The target is a DprA winged helix domain-containing protein from Bacteroidales.

Target sequence: MNYANLDRLKILDYLERCGNEASVIDIITYSGAEKLRVYSLITKMELNGEIKVLERTSFGAPTYVKII

Starting nanobody, numbered sequentially along the chain: DVQLVESGGGLVQAGGSLRLSCAASGFTDGIRIDYWGRQAPGKGREWVSGITPRSGNTAYASSVKGRFTISRDNAKNTLYLQMNNLKPEDTALYYCVKIELTYSRGLPTYTEIDYWGQGTQVTVSS

Predicted starting complex, target first:
Amino acid sequence: MNYANLDRLKILDYLERCGNEASVIDIITYSGAEKLRVYSLITKMELNGEIKVLERTSFGAPTYVKII
Amino acid sequence: DVQLVESGGGLVQAGGSLRLSCAASGFTDGIRIDYWGRQAPGKGREWVSGITPRSGNTAYASSVKGRFTISRDNAKNTLYLQMNNLKPEDTALYYCVKIELTYSRGLPTYTEIDYWGQGTQVTVSS
């Protein structure tokens, strides 16, 4: 069973409950989404225009995001 | 007690439509995600479509996107799946699932509880 779409919904629901923005660490910790999928889902959601990455590490990894 | 009761299944010819309902009772405000799944004879379970209860964000499996529509009536605490342009490969037992996430206070952990209905049979003849 492919849970990636369910995890996307868990991330969106968590962000909405947090005021439409949150750190990626909090998403991994609290959203209920599978933590190994969170970074790939954030990338896909950014490319689809569902979220915007506000902060990144010096190596480019997203650290803080908001719903568009 | 928490209960999920599906209805609306039946026999339909290919190209036809059905609307499934999932009536829920006994739930609290902790529900995070509602979804429909299905299981065809001799196959594993397949996630079909989900919706968030507050904002109504939706997602669909690629096999049903454009043909199925998930919706929710919060006043009736009822989840729907409108199925159009049905195909024989849509034949399955369809069930609703509600996911509750409960966070431990002061801890960076959560507990997930999944509630399942018994399912409603959909059979699509060619």

All structures and outcomes described here were predicted by computation, and none was measured.

## Design 1

I33P + P53I + L107P, one substitution in each CDR, was disfavored by the calculation. Neither this design nor the starting nanobody could be placed reliably on the target, so contacts offered no explanation. The starting sequence remained the current lead.

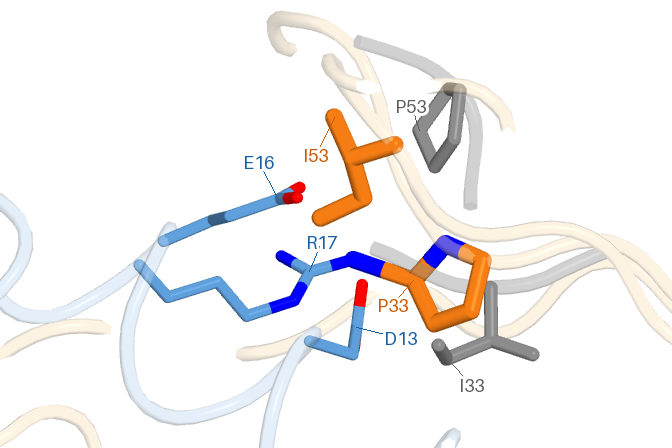
I33P and P53I near target D13, E16 and R17, with the old binder laid onto the new pose, old side chains in gray, new ones in orange and target residues in blue. In every panel, a dashed line is a polar contact in that particular model; the discussion ignores those that don't recur across predictions.

## Design 2

The calculation favored I99L + P108G, both in CDR3. The nanobody now took up a defined position, with L99 grazing target K10 and G108 making no consistent contact. Exchanging a rigid proline for glycine may have let the loop settle, but the two substitutions were not tested separately. This design became the current lead.

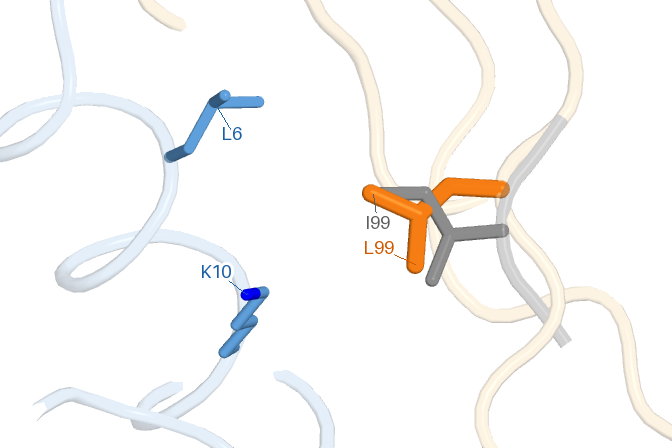
I99L with target L6 and K10.

## Design 3

T52V + N57T, in CDR2, made little difference. Valine, similar in shape to threonine, kept the contacts of position 52 with target L9 and D13. Position 57 traded packing against target L12 for a hydrogen bond to E16. Nearby, binder T58 lost its backbone hydrogen bond to target R8, and binder A59 left target N5. Gains and losses may have cancelled, and the pair was not kept.

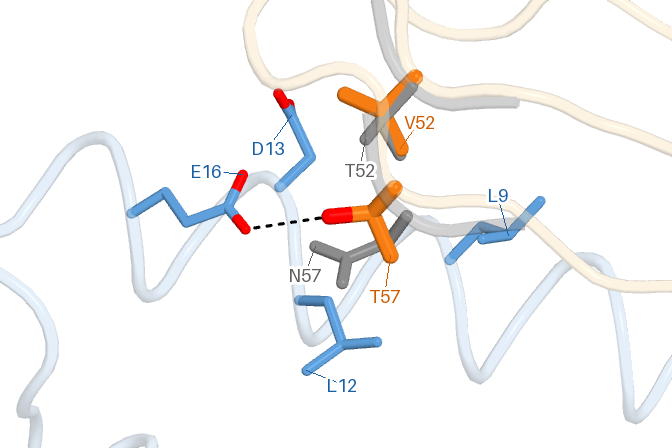
T52V and N57T with target L9, L12, D13 and E16.

## Design 4

I33Y + G50M + S55T + N57K was strongly disfavored, and no dependable binding mode remained. In the current lead, I33 of CDR1 rested against L6, L9 and K10 on the target's first helix, and binder G50 just reached L9. In CDR2, S55 and N57 touched target E16 and L12, respectively. Tyrosine and methionine may have crowded the leucine patch, though any of the four substitutions could have contributed.

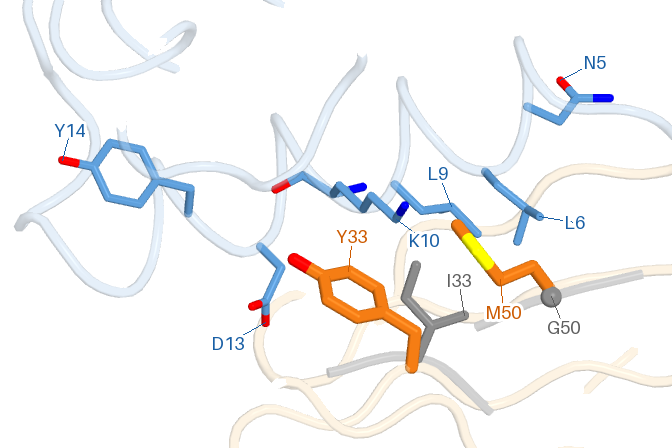
I33Y and G50M, laid onto the earlier design's pose, with target N5, L6, L9, K10, D13 and Y14.

## Design 5

T52P alone was disfavored by the calculation. The threonine had lain against target L9 and D13, whereas the proline variant could not be positioned with confidence. Since valine had been tolerated in design 3, the missing hydroxyl was an unlikely cause. More plausibly, proline's ring and lack of a backbone NH disturbed CDR2.

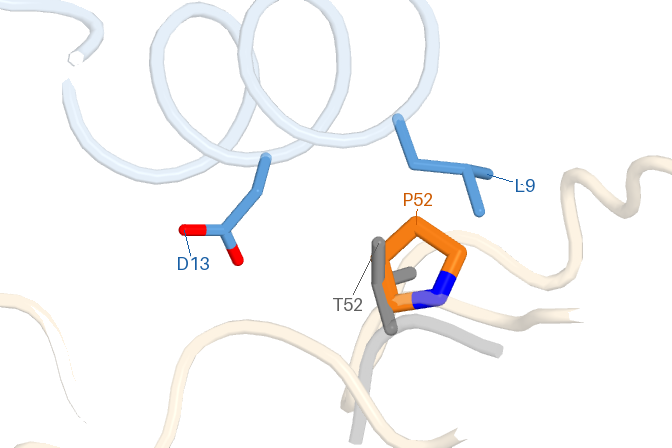
T52P with target L9 and D13.

## Design 6

The calculation disfavored D29P + I33V + L101Y, and the pose became uncertain. Binder D29 had only brushed target R17, while I33 had covered L6, L9 and K10, and L101 of CDR3 had leaned on K10. Valine offers one carbon fewer to that patch, but the new proline or the bulkier tyrosine could equally have been responsible.

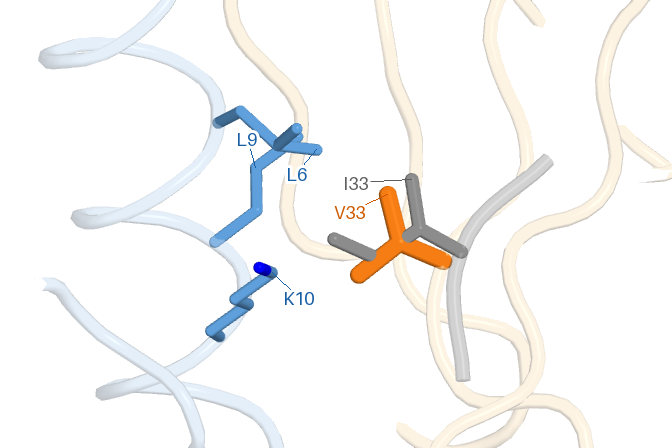
I33V with target L6, L9 and K10.

## Design 7

T58L + Y110N was disfavored, leaving no well-defined complex. Binder T58 had bonded to target R8 through its backbone, which leucine could in principle also do. Y110 of CDR3 had covered target Y30, S31 and G32 and hydrogen-bonded to the Y30 backbone. A small, polar asparagine may have replaced that surface poorly, although its effect was not isolated.

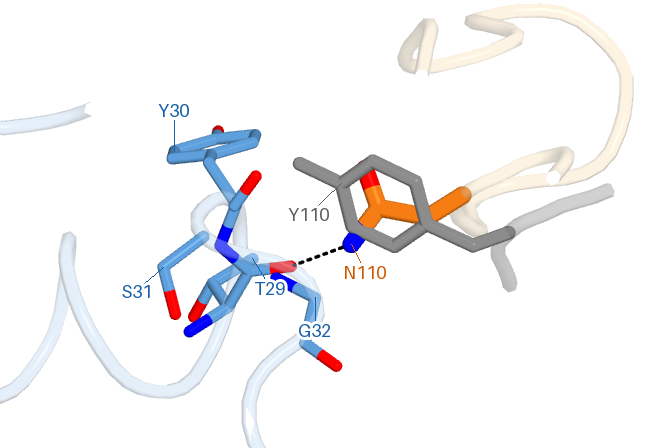
Y110N with target T29, Y30, S31 and G32.

## Design 8

D29F + R54S + Y110L came out about level with the current lead. Binder F29 lost the aspartate's faint contact with target R17, and L110 only skimmed the residues that tyrosine had covered. R54S removed a salt bridge to target E16, but also an unfavorable approach to the positive R17, and the serine hydrogen-bonded to D13.

Binder S55 and N57 gained hydrogen bonds to target E16, while binder R32 lost those to the K10 and S31 backbones and binder Y35 left L6. These exchanges apparently balanced, and none of the substitutions was retained.

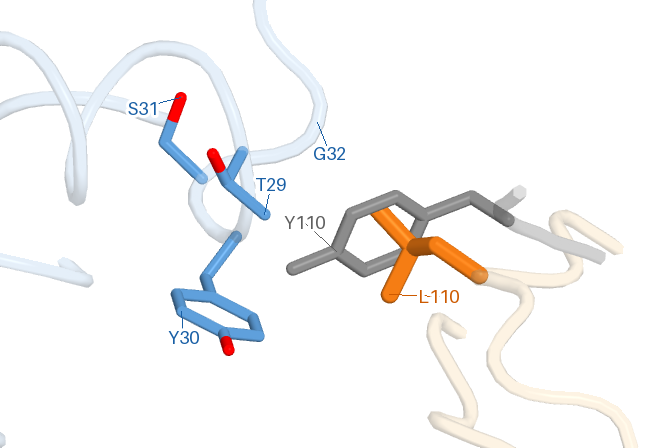
Y110L with target T29, Y30, S31 and G32.

## Design 9

P53V + N57R + G106E was favored by the calculation. Positions 53 and 106 made no lasting target contact before or after. R57 kept the asparagine's contact with target L12 and added packing and a salt bridge with E16. Arginine suits such a site because its long stem can lie along a leucine while its charged tip meets a carboxylate, making it a plausible but unproven source of the gain.

Binder S55 also gained a hydrogen bond to target E16, and L99 settled against L6. Contacts were lost between binder R32, W47 and R54 and target K10, N2 and E16, respectively. All three substitutions entered the current lead.

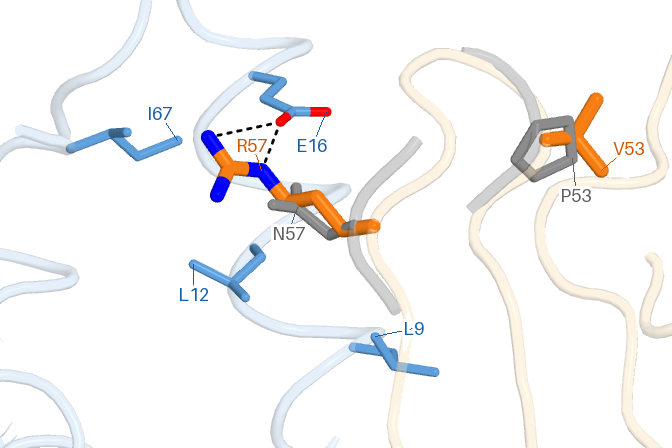
N57R and P53V with target L9, L12, E16 and I67.

## Design 10

The calculation was largely indifferent to I33L + S55N + L101F. L33 met target L6, L9 and K10 just as isoleucine had, suggesting that an aliphatic side chain of this size sufficed. N55 preserved the hydrogen bond to target E16 and added packing there. Position 101 shifted its light touch from target K10 and S31 to D13, and binder R57 slipped off L12. The current lead was unchanged.

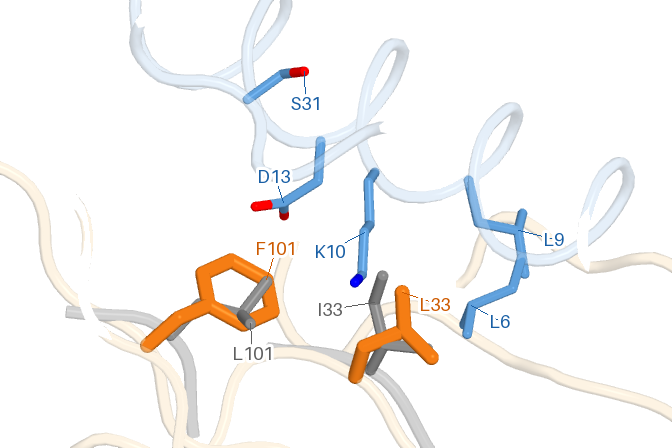
I33L and L101F with target L6, L9, K10, D13 and S31.

## Design 11

S55G was essentially neutral. Glycine replaced the serine's hydrogen bond to target E16 with one from its backbone, so the hydroxyl appeared dispensable. Binder T52 also bonded to E16, and W47 regained target N2. Binder R57 gave up its packing against E16 and bonded to the backbone of target I68. Serine was retained.

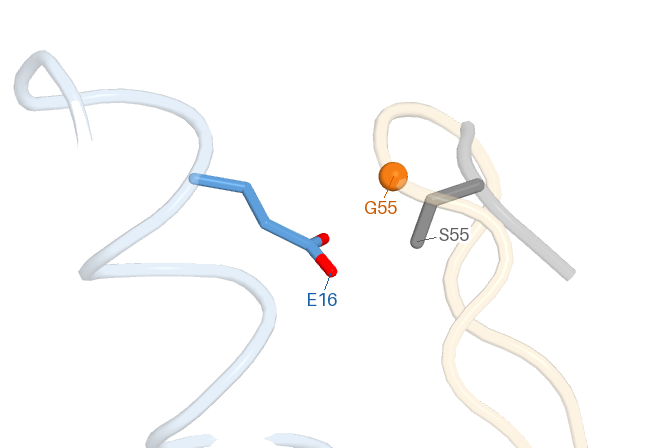
S55G with target E16.

## Design 12

R32M + S55L + L99F + Y103H was heavily disfavored, and the nanobody no longer docked convincingly. Binder R32 had formed a salt bridge with target D13, despite lying near the positive R17, and S55 had hydrogen-bonded to E16. The side chains of methionine and leucine could replace neither interaction. In CDR3, phenylalanine added bulk where L99 met target L6, and histidine offered a smaller ring where Y103 met target Y30. The cause could not be narrowed to one position.

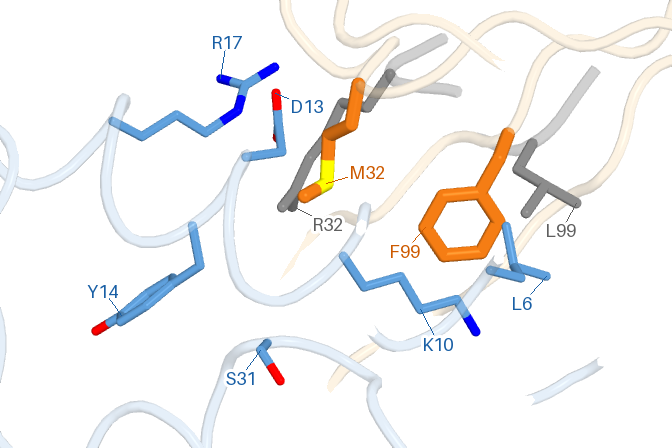
R32M and L99F with target L6, K10, D13, Y14, R17 and S31.

## Design 13

The calculation strongly disfavored G50S + R57H + L101M, which yielded no trustworthy pose. Histidine, shorter than arginine and mostly uncharged, would be unlikely to keep the salt bridge to target E16. Yet earlier designs had docked with asparagine or threonine at 57, so that loss seemed an incomplete explanation. Binder L101 had only grazed target K10 and S31. As in design 4, a side chain had been added at binder G50, beside target L9, hinting that space there was limited.

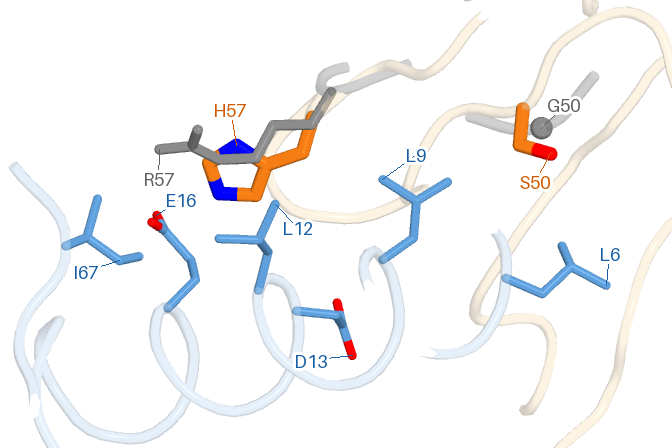
R57H and G50S with target L6, L9, L12, D13, E16 and I67.

## Design 14

E100R, a charge reversal in CDR3, was favored. Neither residue held a contact with the target, but binder R105 gained a salt bridge to D26 and packing against Y30, both on the target's second helix. Meanwhile, binder R57 lost its packing against target E16, and T58 its backbone bond to R8. The benefit was probably indirect, perhaps through a change in the shape or charge balance of CDR3. This design became the current lead.

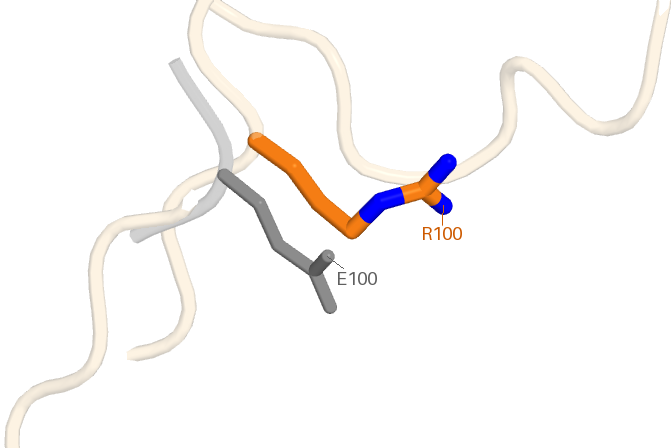
E100R, with no target residue close enough to be drawn.

## Design 15

D114A left the outcome about the same. This CDR3 position did not engage the target as either aspartate or alanine. The backbone hydrogen bond from binder T58 to target R8 returned without a clear benefit, and the current lead stood.

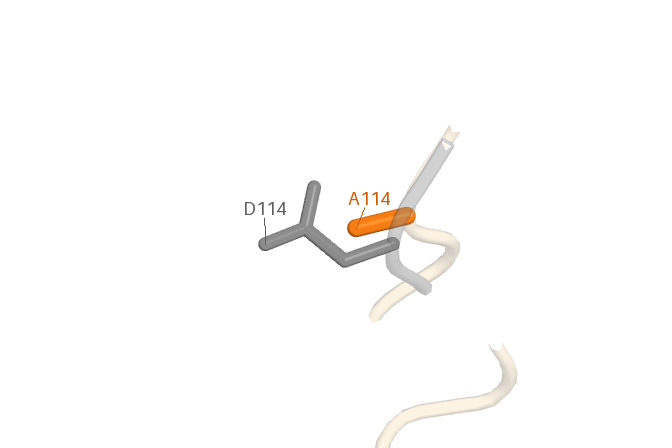
D114A, with no target residue near enough to show.

## Design 16

L99I + R105N + E112K, all in CDR3, was strongly disfavored by the calculation. I99 still touched target L6, but N105 lost both the salt bridge to D26 and the contact with Y30. Binder E112 had paired with target K10, and lysine turned that attraction into a meeting of two positive charges. Binder Y103 also came away from target R17. The two broken ion pairs were the likeliest explanation, though their shares could not be separated.

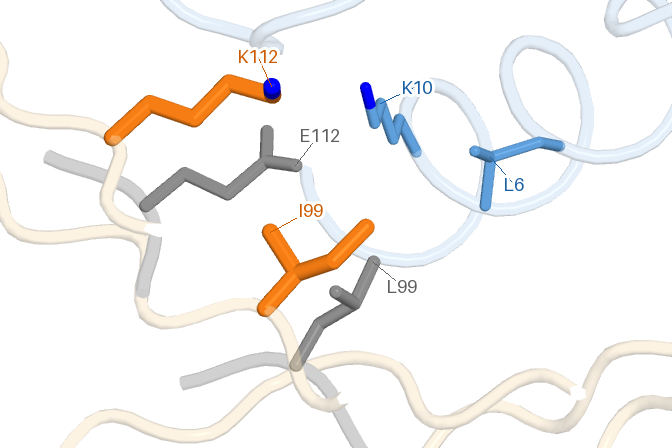
L99I and E112K with target L6 and K10.

## Design 17

T102D, in CDR3, had no appreciable effect. The threonine had lightly touched target R17, and the aspartate formed no steady interaction with it despite their opposite charges. Binder T58 again recovered its backbone bond to target R8. The current lead kept its threonine.

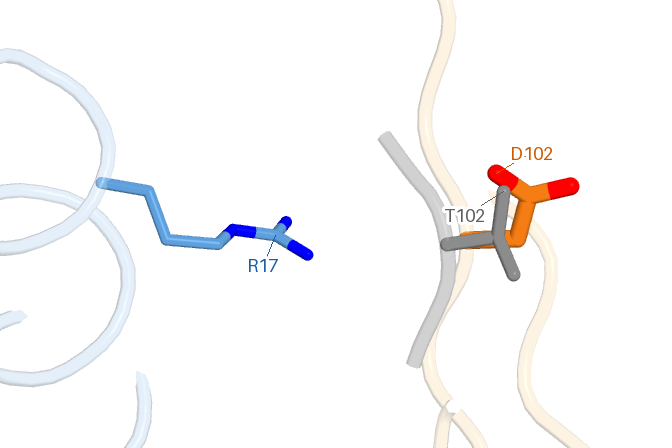
T102D with target R17.

## Design 18

The calculation favored R54D + T102D + Y110L + D114A. L110 rested against target Y30, a suitable ring for a nonpolar side chain, whereas the tyrosine had lain over S31 and G32. The other three new residues made no persistent contact, although R54D removed a positive charge from a position that had earlier approached target R17. Binder R57 regained packing against target E16 and T58 its bond to R8, while framework R45 and W47 left target M1.

T102D and D114A had each been neutral alone, and Y110L had been part of a neutral design, so the gain could not be assigned to one substitution. All four were kept.

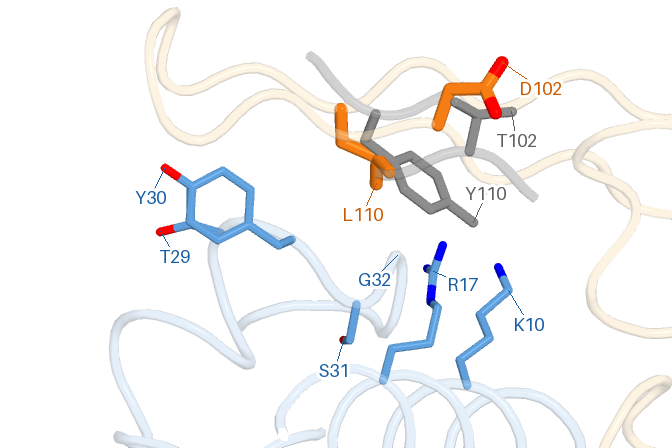
Y110L and T102D with target K10, R17, T29, Y30, S31 and G32.

## The final design

Design 18 was the best overall. It carried P53V + R54D + N57R + I99L + E100R + T102D + G106E + P108G + Y110L + D114A, had a confidently predicted interface and was very strongly favored over the start.

Final sequence: DVQLVESGGGLVQAGGSLRLSCAASGFTDGIRIDYWGRQAPGKGREWVSGITVDSGRTAYASSVKGRFTISRDNAKNTLYLQMNNLKPEDTALYYCVKLRLDYSRELGTLTEIAYWGQGTQVTVSS

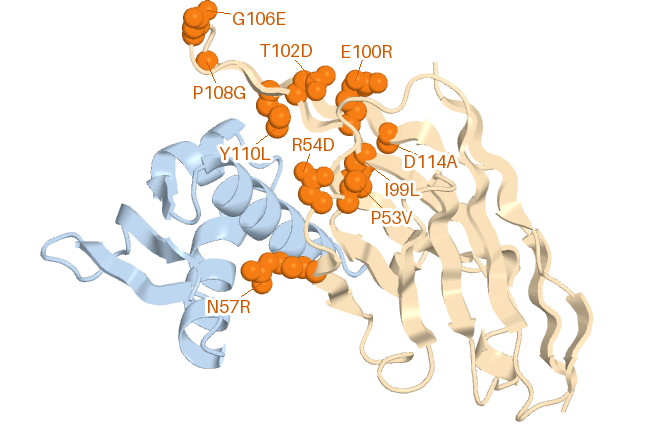
The final complex, with the target in pale blue, the binder in pale orange and side chains that differ from the start as orange spheres.

The predictions favored a nonpolar center over L6 and L9 of the target's first helix, supplied by binder I33, Y35, W47, T52, A59 and L99. Isoleucine or leucine served at 33, and threonine or valine at 52. The backbones of binder T58 and Y60 added hydrogen bonds to target R8 and N5.

Around that center, the predictions favored complementary charges: binder R32 with target D13, R57 with E16, R105 with D26, and E112 with K10. Position 55 could hydrogen-bond to target E16 as serine, asparagine or glycine. In CDR3, the aromatic Y103 lay against target Y14, R17 and Y30, with R105 and L110 also covering Y30 and the L101 backbone bonding to R17. Arginine was preferred to glutamate at 100, even without direct contact.

The clearest thing to avoid was proline at 52. Evidence from combined substitutions also argued against adding a side chain at 50, introducing aromatic bulk at 33 or 99, removing the arginines at 32, 57 or 105, and placing a positive charge at 112 opposite target K10.